# Side-chain edits in an antibody Fv designed against a GAF domain-containing protein

The target is a GAF domain-containing protein from Actinomycetota, or possibly one domain of it: MDERQQLAVEALRNETTLPGLLHAATRELVEVVDGLACTISRVVGDVLIQVAEHARDGRTLVLGHGYLISDFPLTGTALQQAQPKLVSLLDPNPDPREAVLLAELKLDSLLMLPLLGPAGPWGLAEIYVNGRRFDEKDLARAGVVAAAFGERLANLPAPASAR

The starting binder is an antibody Fv, comprising heavy-chain (HC) and light-chain (LC) variable domains: VH: QVQLVQSGAEVKKPGASVKVSCKASGYTSDLALINWMRQAPGQGLEWMGWILVIDGITKYADKFQGRVTFTLDTSISTAYMELSRLRSDDTAVYYCARTHFRRPGETYWGQGTLVTVSS VL: DVVMTQSPLSLPVTLGQPASISCRSSQSLVDVIGYTYLHWYLQKPGQSPQLLIYKVSNRASGVPDRFSGSGSGTDFTLKISRVEAEDVGVYYCMQSYTNPYTFGQGTKLEIK

The two are predicted to dock like this:
Amino acid sequence: MDERQQLAVEALRNETTLPGLLHAATRELVEVVDGLACTISRVVGDVLIQVAEHARDGRTLVLGHGYLISDFPLTGTALQQAQPKLVSLLDPNPDPREAVLLAELKLDSLLMLPLLGPAGPWGLAEIYVNGRRFDEKDLARAGVVAAAFGERLANLPAPASAR
Amino acid sequence: QVQLVQSGAEVKKPGASVKVSCKASGYTSDLALINWMRQAPGQGLEWMGWILVIDGITKYADKFQGRVTFTLDTSISTAYMELSRLRSDDTAVYYCARTHFRRPGETYWGQGTLVTVSS
Amino acid sequence: DVVMTQSPLSLPVTLGQPASISCRSSQSLVDVIGYTYLHWYLQKPGQSPQLLIYKVSNRASGVPDRFSGSGSGTDFTLKISRVEAEDVGVYYCMQSYTNPYTFGQGTKLEIK
Repeated sequence: MDERQQLAVEALRNETTLPGLLHAATRELVEVVDGLACTISRVVGDVLIQVAEHARDGRTLVLGHGYLISDFPLTGTALQQAQPKLVSLLDPNPDPREAVLLAELKLDSLLMLPLLGPAGPWGLAEIYVNGRRFDEKDLARAGVVAAAFGERLANLPAPASAR
Repeated sequence: QVQLVQSGAEVKKPGASVKVSCKASGYTSDLALINWMRQAPGQGLEWMGWILVIDGITKYADKFQGRVTFTLDTSISTAYMELSRLRSDDTAVYYCARTHFRRPGETYWGQGTLVTVSS
Repeated sequence: DVVMTQSPLSLPVTLGQPASISCRSSQSLVDVIGYTYLHWYLQKPGQSPQLLIYKVSNRASGVPDRFSGSGSGTDFTLKISRVEAEDVGVYYCMQSYTNPYTFGQGTKLEIK
């Protein structure tokens, strides 16, 4: 684990509340992939509800407050398989629903990263970059932070939702 | 069928805090959120924020960030809104509303709680 | 903040006649997949608000079919095909597209 990943993992491990953990996770996910922005959404039944965001340039991501998982089939697949998925407008045939999202946000590439809890998918992190695609190094770095998030979420004192 | 019953009217001095309760009766689902609104006398409605029933994650309107706290006591099916450092312009009727994510047409409102802030 | 502007602010109507209320938002309320976060509420005299219409055109549970909503983008309309005495009150449009959620000024419907 390189120094940047170690700092990110320690930042998550030091959080004692779910709001603090969410804030730290969005920030650290952007940092470890040298990204532009990150959102975290909570899975509630068949709906994703955005609960945290961070953008390096301070932009506000315009996507409303939540969405139905079935309207984004690749997102649904990522959650069902518990596997990261990549989308880029720099590719010739990107997933059409995610491509519309990227175009509206004026962002080039998206890494969808399931956040796992004890009972399966707890949430979804969405990480964005411009001017490039995500690569294997980015996946590995983001994966380390996602694992630390899941571990800390399971060990938070008190709220039922932390499980 | 859900009913929401809020706590009774309160009179507070500037600088105090108030905590309004919102108790649900009947069948309720974790697939819901509770919005809090207020309505100053003779005025329209103002949104204060929401809380997710499943795990208590909150979103606050920026205007209230740092002064308002939403909480849940799931053992008695009750949501709370606490507003601190009260000012005279916080005088309003405060409402809770519960909306189900899968059946958004099933939105239920509490009866309202008048909070009067006067010296 | 998204400004929601209603017209008219006062609406006297004869029983049994149609009524129409306009709502305009200062920005589009449509998300990237086509959902529109515009809702209508009725506050009857002395009562809490109640949901009438959600996402432009969907009637809430128990709302009579004489109420209908339409519109797109930034321009929205609530229609009552035949006004009844129980329809008296203040009608609000509301957007839940972005934080903070905001309401229109209200339209007071009265029987003349």

Numbering runs sequentially along each chain rather than by an antibody scheme, and residues without an HC or LC prefix belong to the target. Nothing here has been assayed: all structures and effects on binding are computed predictions.

The site spans strands, loops and helices. In the starting model, the heavy chain covers the hydrophobic strand residues V44, I49 and V51, with salt bridges from HC D55 to R42 and from HC R102 to D46. The light chain uses CDR-L1 to meet H65, D71, F72 and the helix bearing L101 and E104. Each mutant is made from, and compared with, the best design so far, called the reference.

## 1. HC F101Y

In complex with the target, HC F101Y is predicted to be a strongly affinity-reducing edit. HC F101, in CDR-H3, rests on V44 and I49, whereas the tyrosine mutant cannot be placed reliably on the target. Its contacts are therefore unknown, but one plausible cost is burying a hydroxyl against aliphatic side chains that offer no hydrogen bond. The starting design remains the reference.

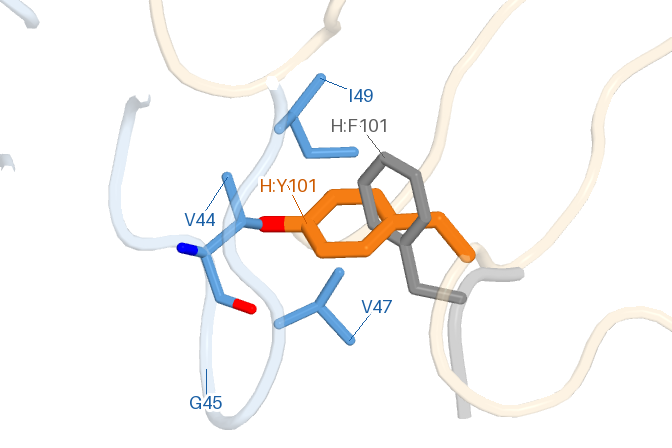
HC F101Y laid onto the reference pose, with the old side chain gray, the new one orange and target residues V44, G45, V47 and I49 blue. These views use one predicted model apiece and draw its polar contacts as dashes; the text follows the consensus of the predictions, so the two can differ.

## 2. HC F101I

The computed effect of HC F101I on binding is favorable. Isoleucine keeps the contacts with V44 and I49 and adds V47. Elsewhere, LC D31 comes against G64, and LC Y97 gains a backbone hydrogen bond to H65. Together with the tyrosine result, this suggests that a compact, wholly nonpolar side chain fits these strands better than an aromatic ring. The edit is carried forward.

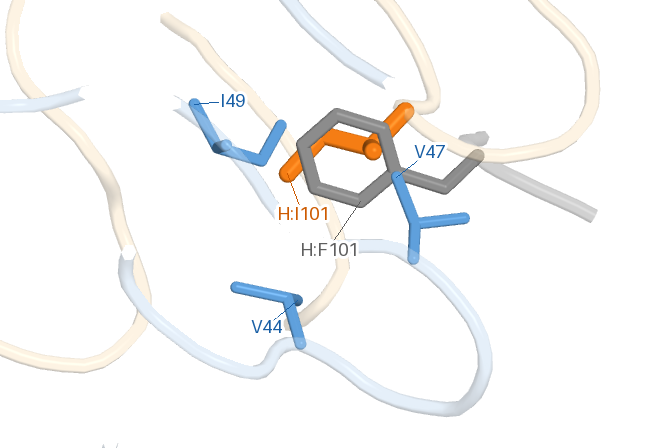
HC F101I beside target residues V44, V47 and I49.

## 3. LC V32M

Predicted binding after LC V32M is much weaker. In the reference, this CDR-L1 valine nestles between L63 and the helical residues L101, E104 and L105. The mutant yields no trustworthy complex and is set aside. Since methionine is also hydrophobic, its greater length and flexibility are likelier causes than polarity.

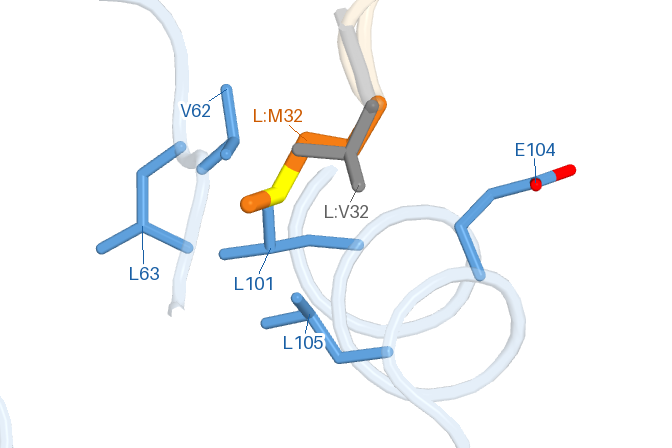
LC V32M superposed on the reference pose among target residues V62, L63, L101, E104 and L105.

## 4. LC Y35L

In a word, the prediction for LC Y35L is neutral. This CDR-L1 tyrosine only grazes G66 and D71 in the current reference, and leucine makes no lasting contact with the target. There seems to be little here to lose, and the reference keeps its tyrosine.

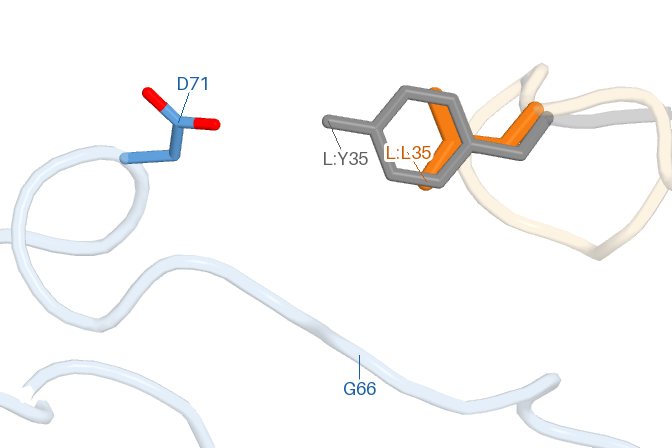
LC Y35L with target residues G66 and D71.

## 5. LC V32Y

The LC V32Y mutant is classed, by prediction, as strongly affinity-reducing. A large ring with a polar tip replaces the valine lying against L63, L101, E104 and L105, and no dependable binding arrangement emerges. As with methionine, a shortage of room between the target's loop and helix would account for the result. Valine stays.

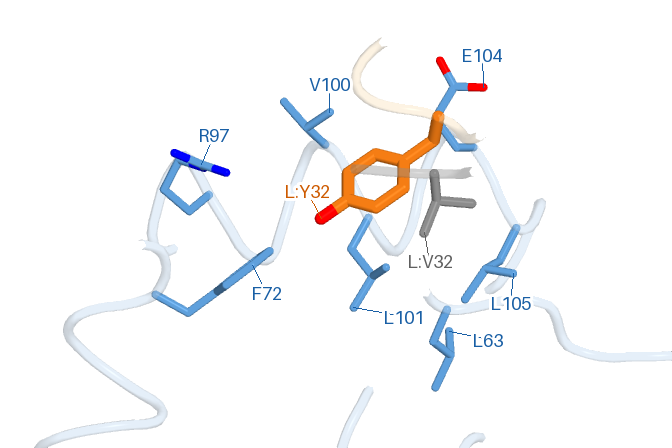
LC V32Y laid onto the reference pose, with target residues including L63, F72, L101 and E104.

## 6. HC L52F

The modelled interaction with the target suffers greatly from HC L52F. The CDR-H2 leucine lies against R42, but the phenylalanine mutant has no well-defined position on the target and is dropped. A rigid ring may crowd the arginine, which is also the salt-bridge partner of HC D55, although no mutant contacts are available to confirm this.

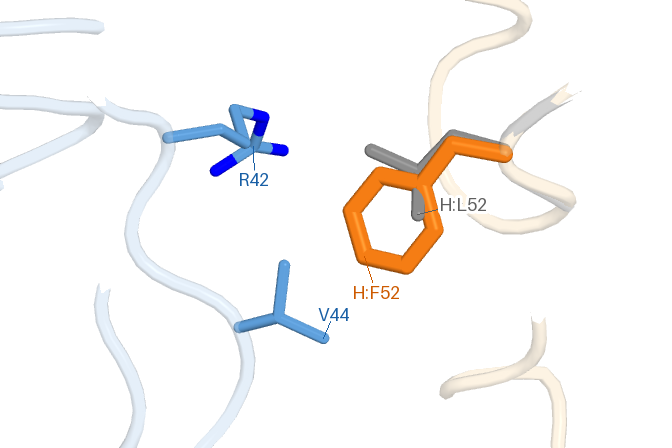
HC L52F superposed on the reference pose near target residues R42 and V44.

## 7. LC V32W

For the Fv bound to its target, LC V32W is expected to reduce affinity sharply. The valine's fit against L63 and the L101 helix again gives way to an uncertain complex, and the reference is unchanged. Methionine, tyrosine and tryptophan differ in chemistry but are all larger than valine, making size the simplest shared explanation.

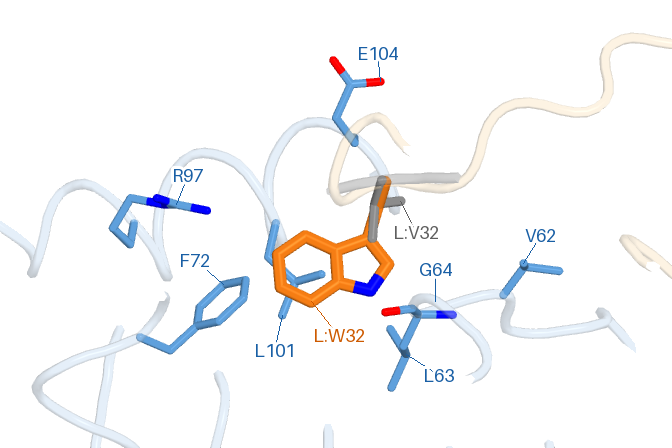
LC V32W laid onto the reference pose, with target residues including L63, F72, R97, L101 and E104.

## 8. LC N99L

The predicted effect of LC N99L on binding is highly favorable. The CDR-L3 asparagine has no persistent target contact, whereas leucine settles against G64. Glycine leaves its backbone accessible, and leucine may cover it without the cost of stripping water from an amide side chain.

The changes also reach the heavy chain: HC L52 gains V44, and HC K59 both touches V51 and hydrogen-bonds to its backbone. Meanwhile LC D31 loses G64, LC V32 loses L105 and LC I33 loses Y67. The benefit may thus partly reflect better seating of the whole Fv. This mutant becomes the reference.

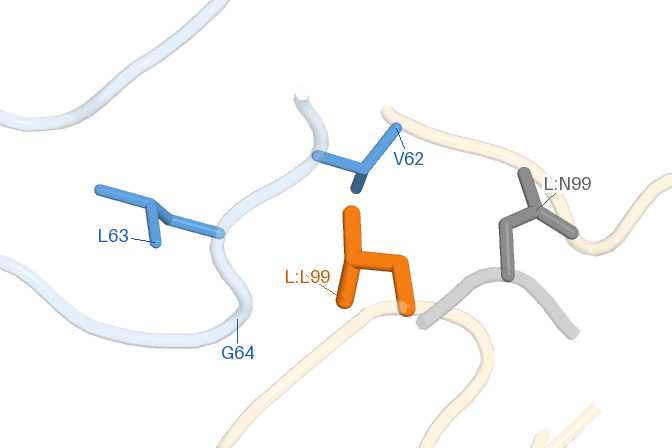
LC N99L beside target residues V62, L63 and G64.

## 9. HC I54Y

Binding after HC I54Y is computed to be far weaker. This CDR-H2 isoleucine merely brushes R42 and V44, yet the tyrosine mutant cannot be positioned with confidence. Losing such light contacts does not explain so large an effect, although the ring might obstruct the surroundings of R42, as proposed for HC L52F. Isoleucine is retained.

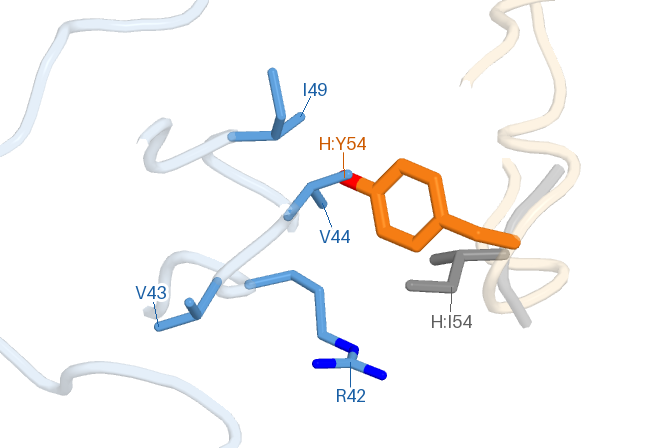
HC I54Y superposed on the reference pose with target residues R42, V43, V44 and I49.

## 10. LC Y97V

Put briefly, LC Y97V is predicted to be much worse. The CDR-L3 tyrosine shares a backbone-to-backbone hydrogen bond with G64; with valine, the position has no stable target contact and the Fv shifts on the target. Valine has the same backbone groups, so the effect is probably indirect: the ring may support the loop, or a β-branched residue may distort it. The edit is not kept.

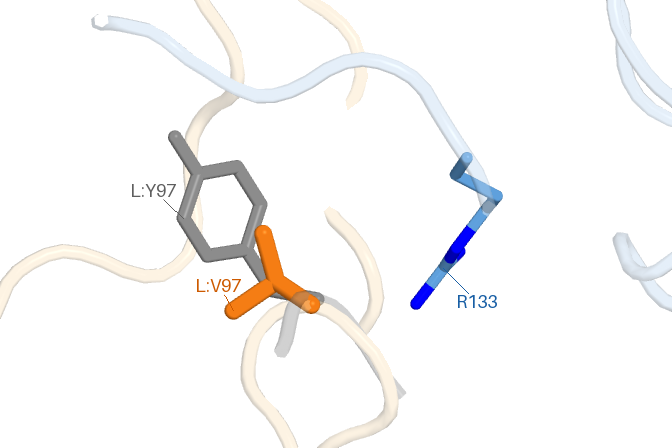
LC Y97V, with the reference binder laid onto the mutant's pose and target residue R133 drawn.

## 11. HC L31E

The prediction classes HC L31E as affinity-enhancing. Leucine at this CDR-H1 position touches V44 and G45, while glutamate touches only V44. HC R102 also loses contact with L68, and LC I33 with R97. No new salt bridge appears, and the contacts do not explain the gain. A charged side chain may simply be better suited to a partly exposed position. The edit joins the reference.

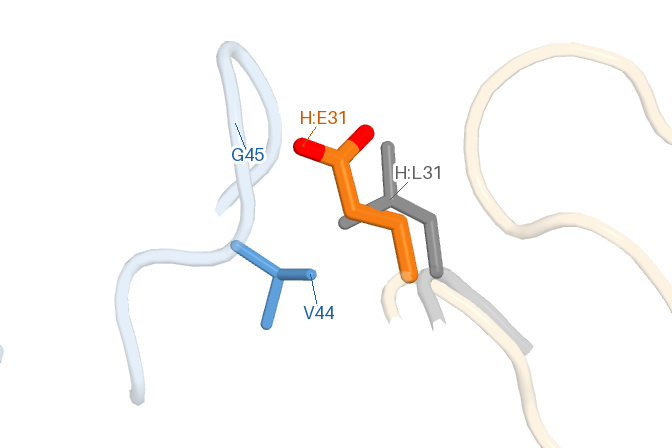
HC L31E next to target residues V44 and G45.

## 12. LC Y35V

The modelled interaction is essentially unaffected by LC Y35V. In this reference the tyrosine hydrogen-bonds to D71. Valine forms no consistent contact, though nearby LC V32 picks up V100. Considered alongside the leucine mutant, this suggests that the hydrogen bond adds little, perhaps because water can satisfy both partners. The reference stands.

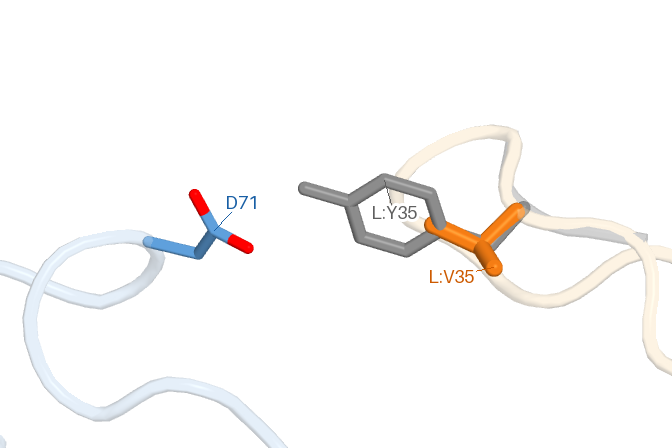
LC Y35V with target residue D71.

## 13. HC R102K

Within the complex, HC R102K is predicted to be roughly affinity-neutral. Lysine preserves both the packing and the salt bridge that the CDR-H3 arginine makes with D46. It also reaches V47, while HC I57 loses L22. The positive charge appears to matter more than the group that carries it, and arginine remains in the reference.

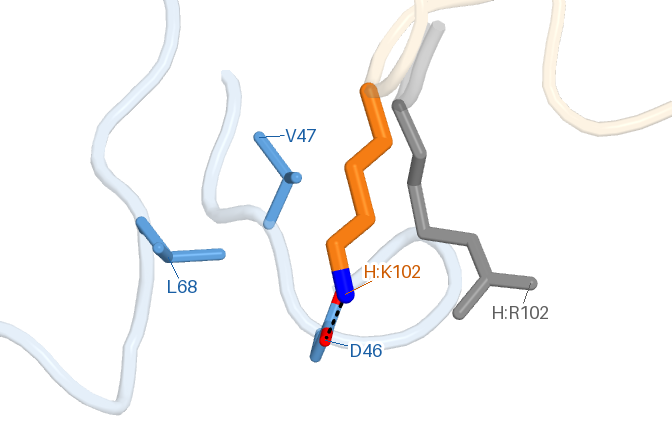
HC R102K among target residues D46, V47 and L68.

## 14. LC D31L

The expected effect of LC D31L on binding is unfavorable. The CDR-L1 aspartate sits against H65, whereas leucine meets Y67, L101 and E104. LC Y35 gains contact with Y67 and a hydrogen bond to the L68 backbone, and LC Y37 gains one to the G66 backbone.

In exchange, LC I33 leaves D71, and both LC L99 and LC Y101 leave G64. Leucine may draw CDR-L1 toward other partners at the expense of the hold that CDR-L3 has on G64, a reminder that new contacts must be weighed against those they displace. The edit is not adopted.

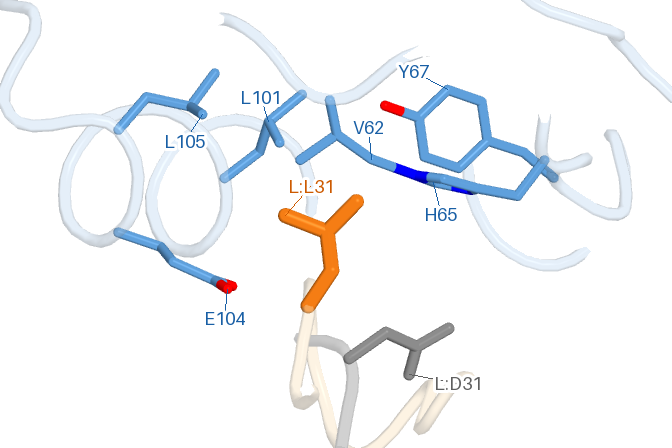
LC D31L with target residues V62, H65, Y67, L101, E104 and L105.

## The final design and the target's preferences

The best design carries HC L31E, HC F101I and LC N99L. It is predicted to bind far better than the starting Fv, and its interface is modelled with confidence.

Its sequence is: VH: QVQLVQSGAEVKKPGASVKVSCKASGYTSDEALINWMRQAPGQGLEWMGWILVIDGITKYADKFQGRVTFTLDTSISTAYMELSRLRSDDTAVYYCARTHIRRPGETYWGQGTLVTVSS VL: DVVMTQSPLSLPVTLGQPASISCRSSQSLVDVIGYTYLHWYLQKPGQSPQLLIYKVSNRASGVPDRFSGSGSGTDFTLKISRVEAEDVGVYYCMQSYTLPYTFGQGTKLEIK

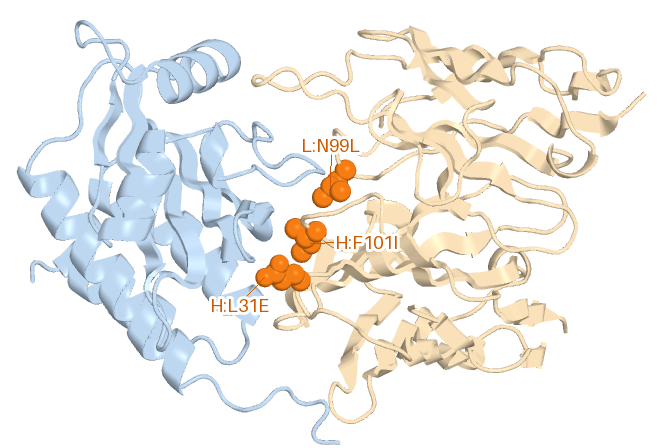
The whole final complex, with the target pale blue, the binder pale orange and the side chains from HC L31E, HC F101I and LC N99L as orange spheres.

On the heavy chain, the predictions favor a hydrophobic center flanked by complementary charges. Isoleucine is the preferred residue of those tried at HC 101, where it covers V44, V47 and I49. Arginine or lysine at HC 102 pairs with D46, and glutamate outranks leucine at HC 31 for reasons that remain unclear. HC W50 on I49, HC D55 on R42, HC K59 on V51 and HC I57 against L18, L22, R42, V51 and W122 also belong to the modelled interface, although no edit tests them.

On the light chain, the predictions favor a small hydrophobic residue at LC 32, facing L101 and E104, and close engagement of the target loop from L63 to H65. That loop is held by leucine at LC 99, aspartate at LC 31 and the tyrosines LC Y37, LC Y97 and LC Y101. LC 35, by contrast, tolerates leucine or valine.

The predictions disfavor enlarging LC V32, placing aromatic rings at HC 52 or HC 54 beside R42, and putting tyrosine at HC 101. They also weigh against edits that loosen CDR-L3 from G64, even when new contacts form elsewhere.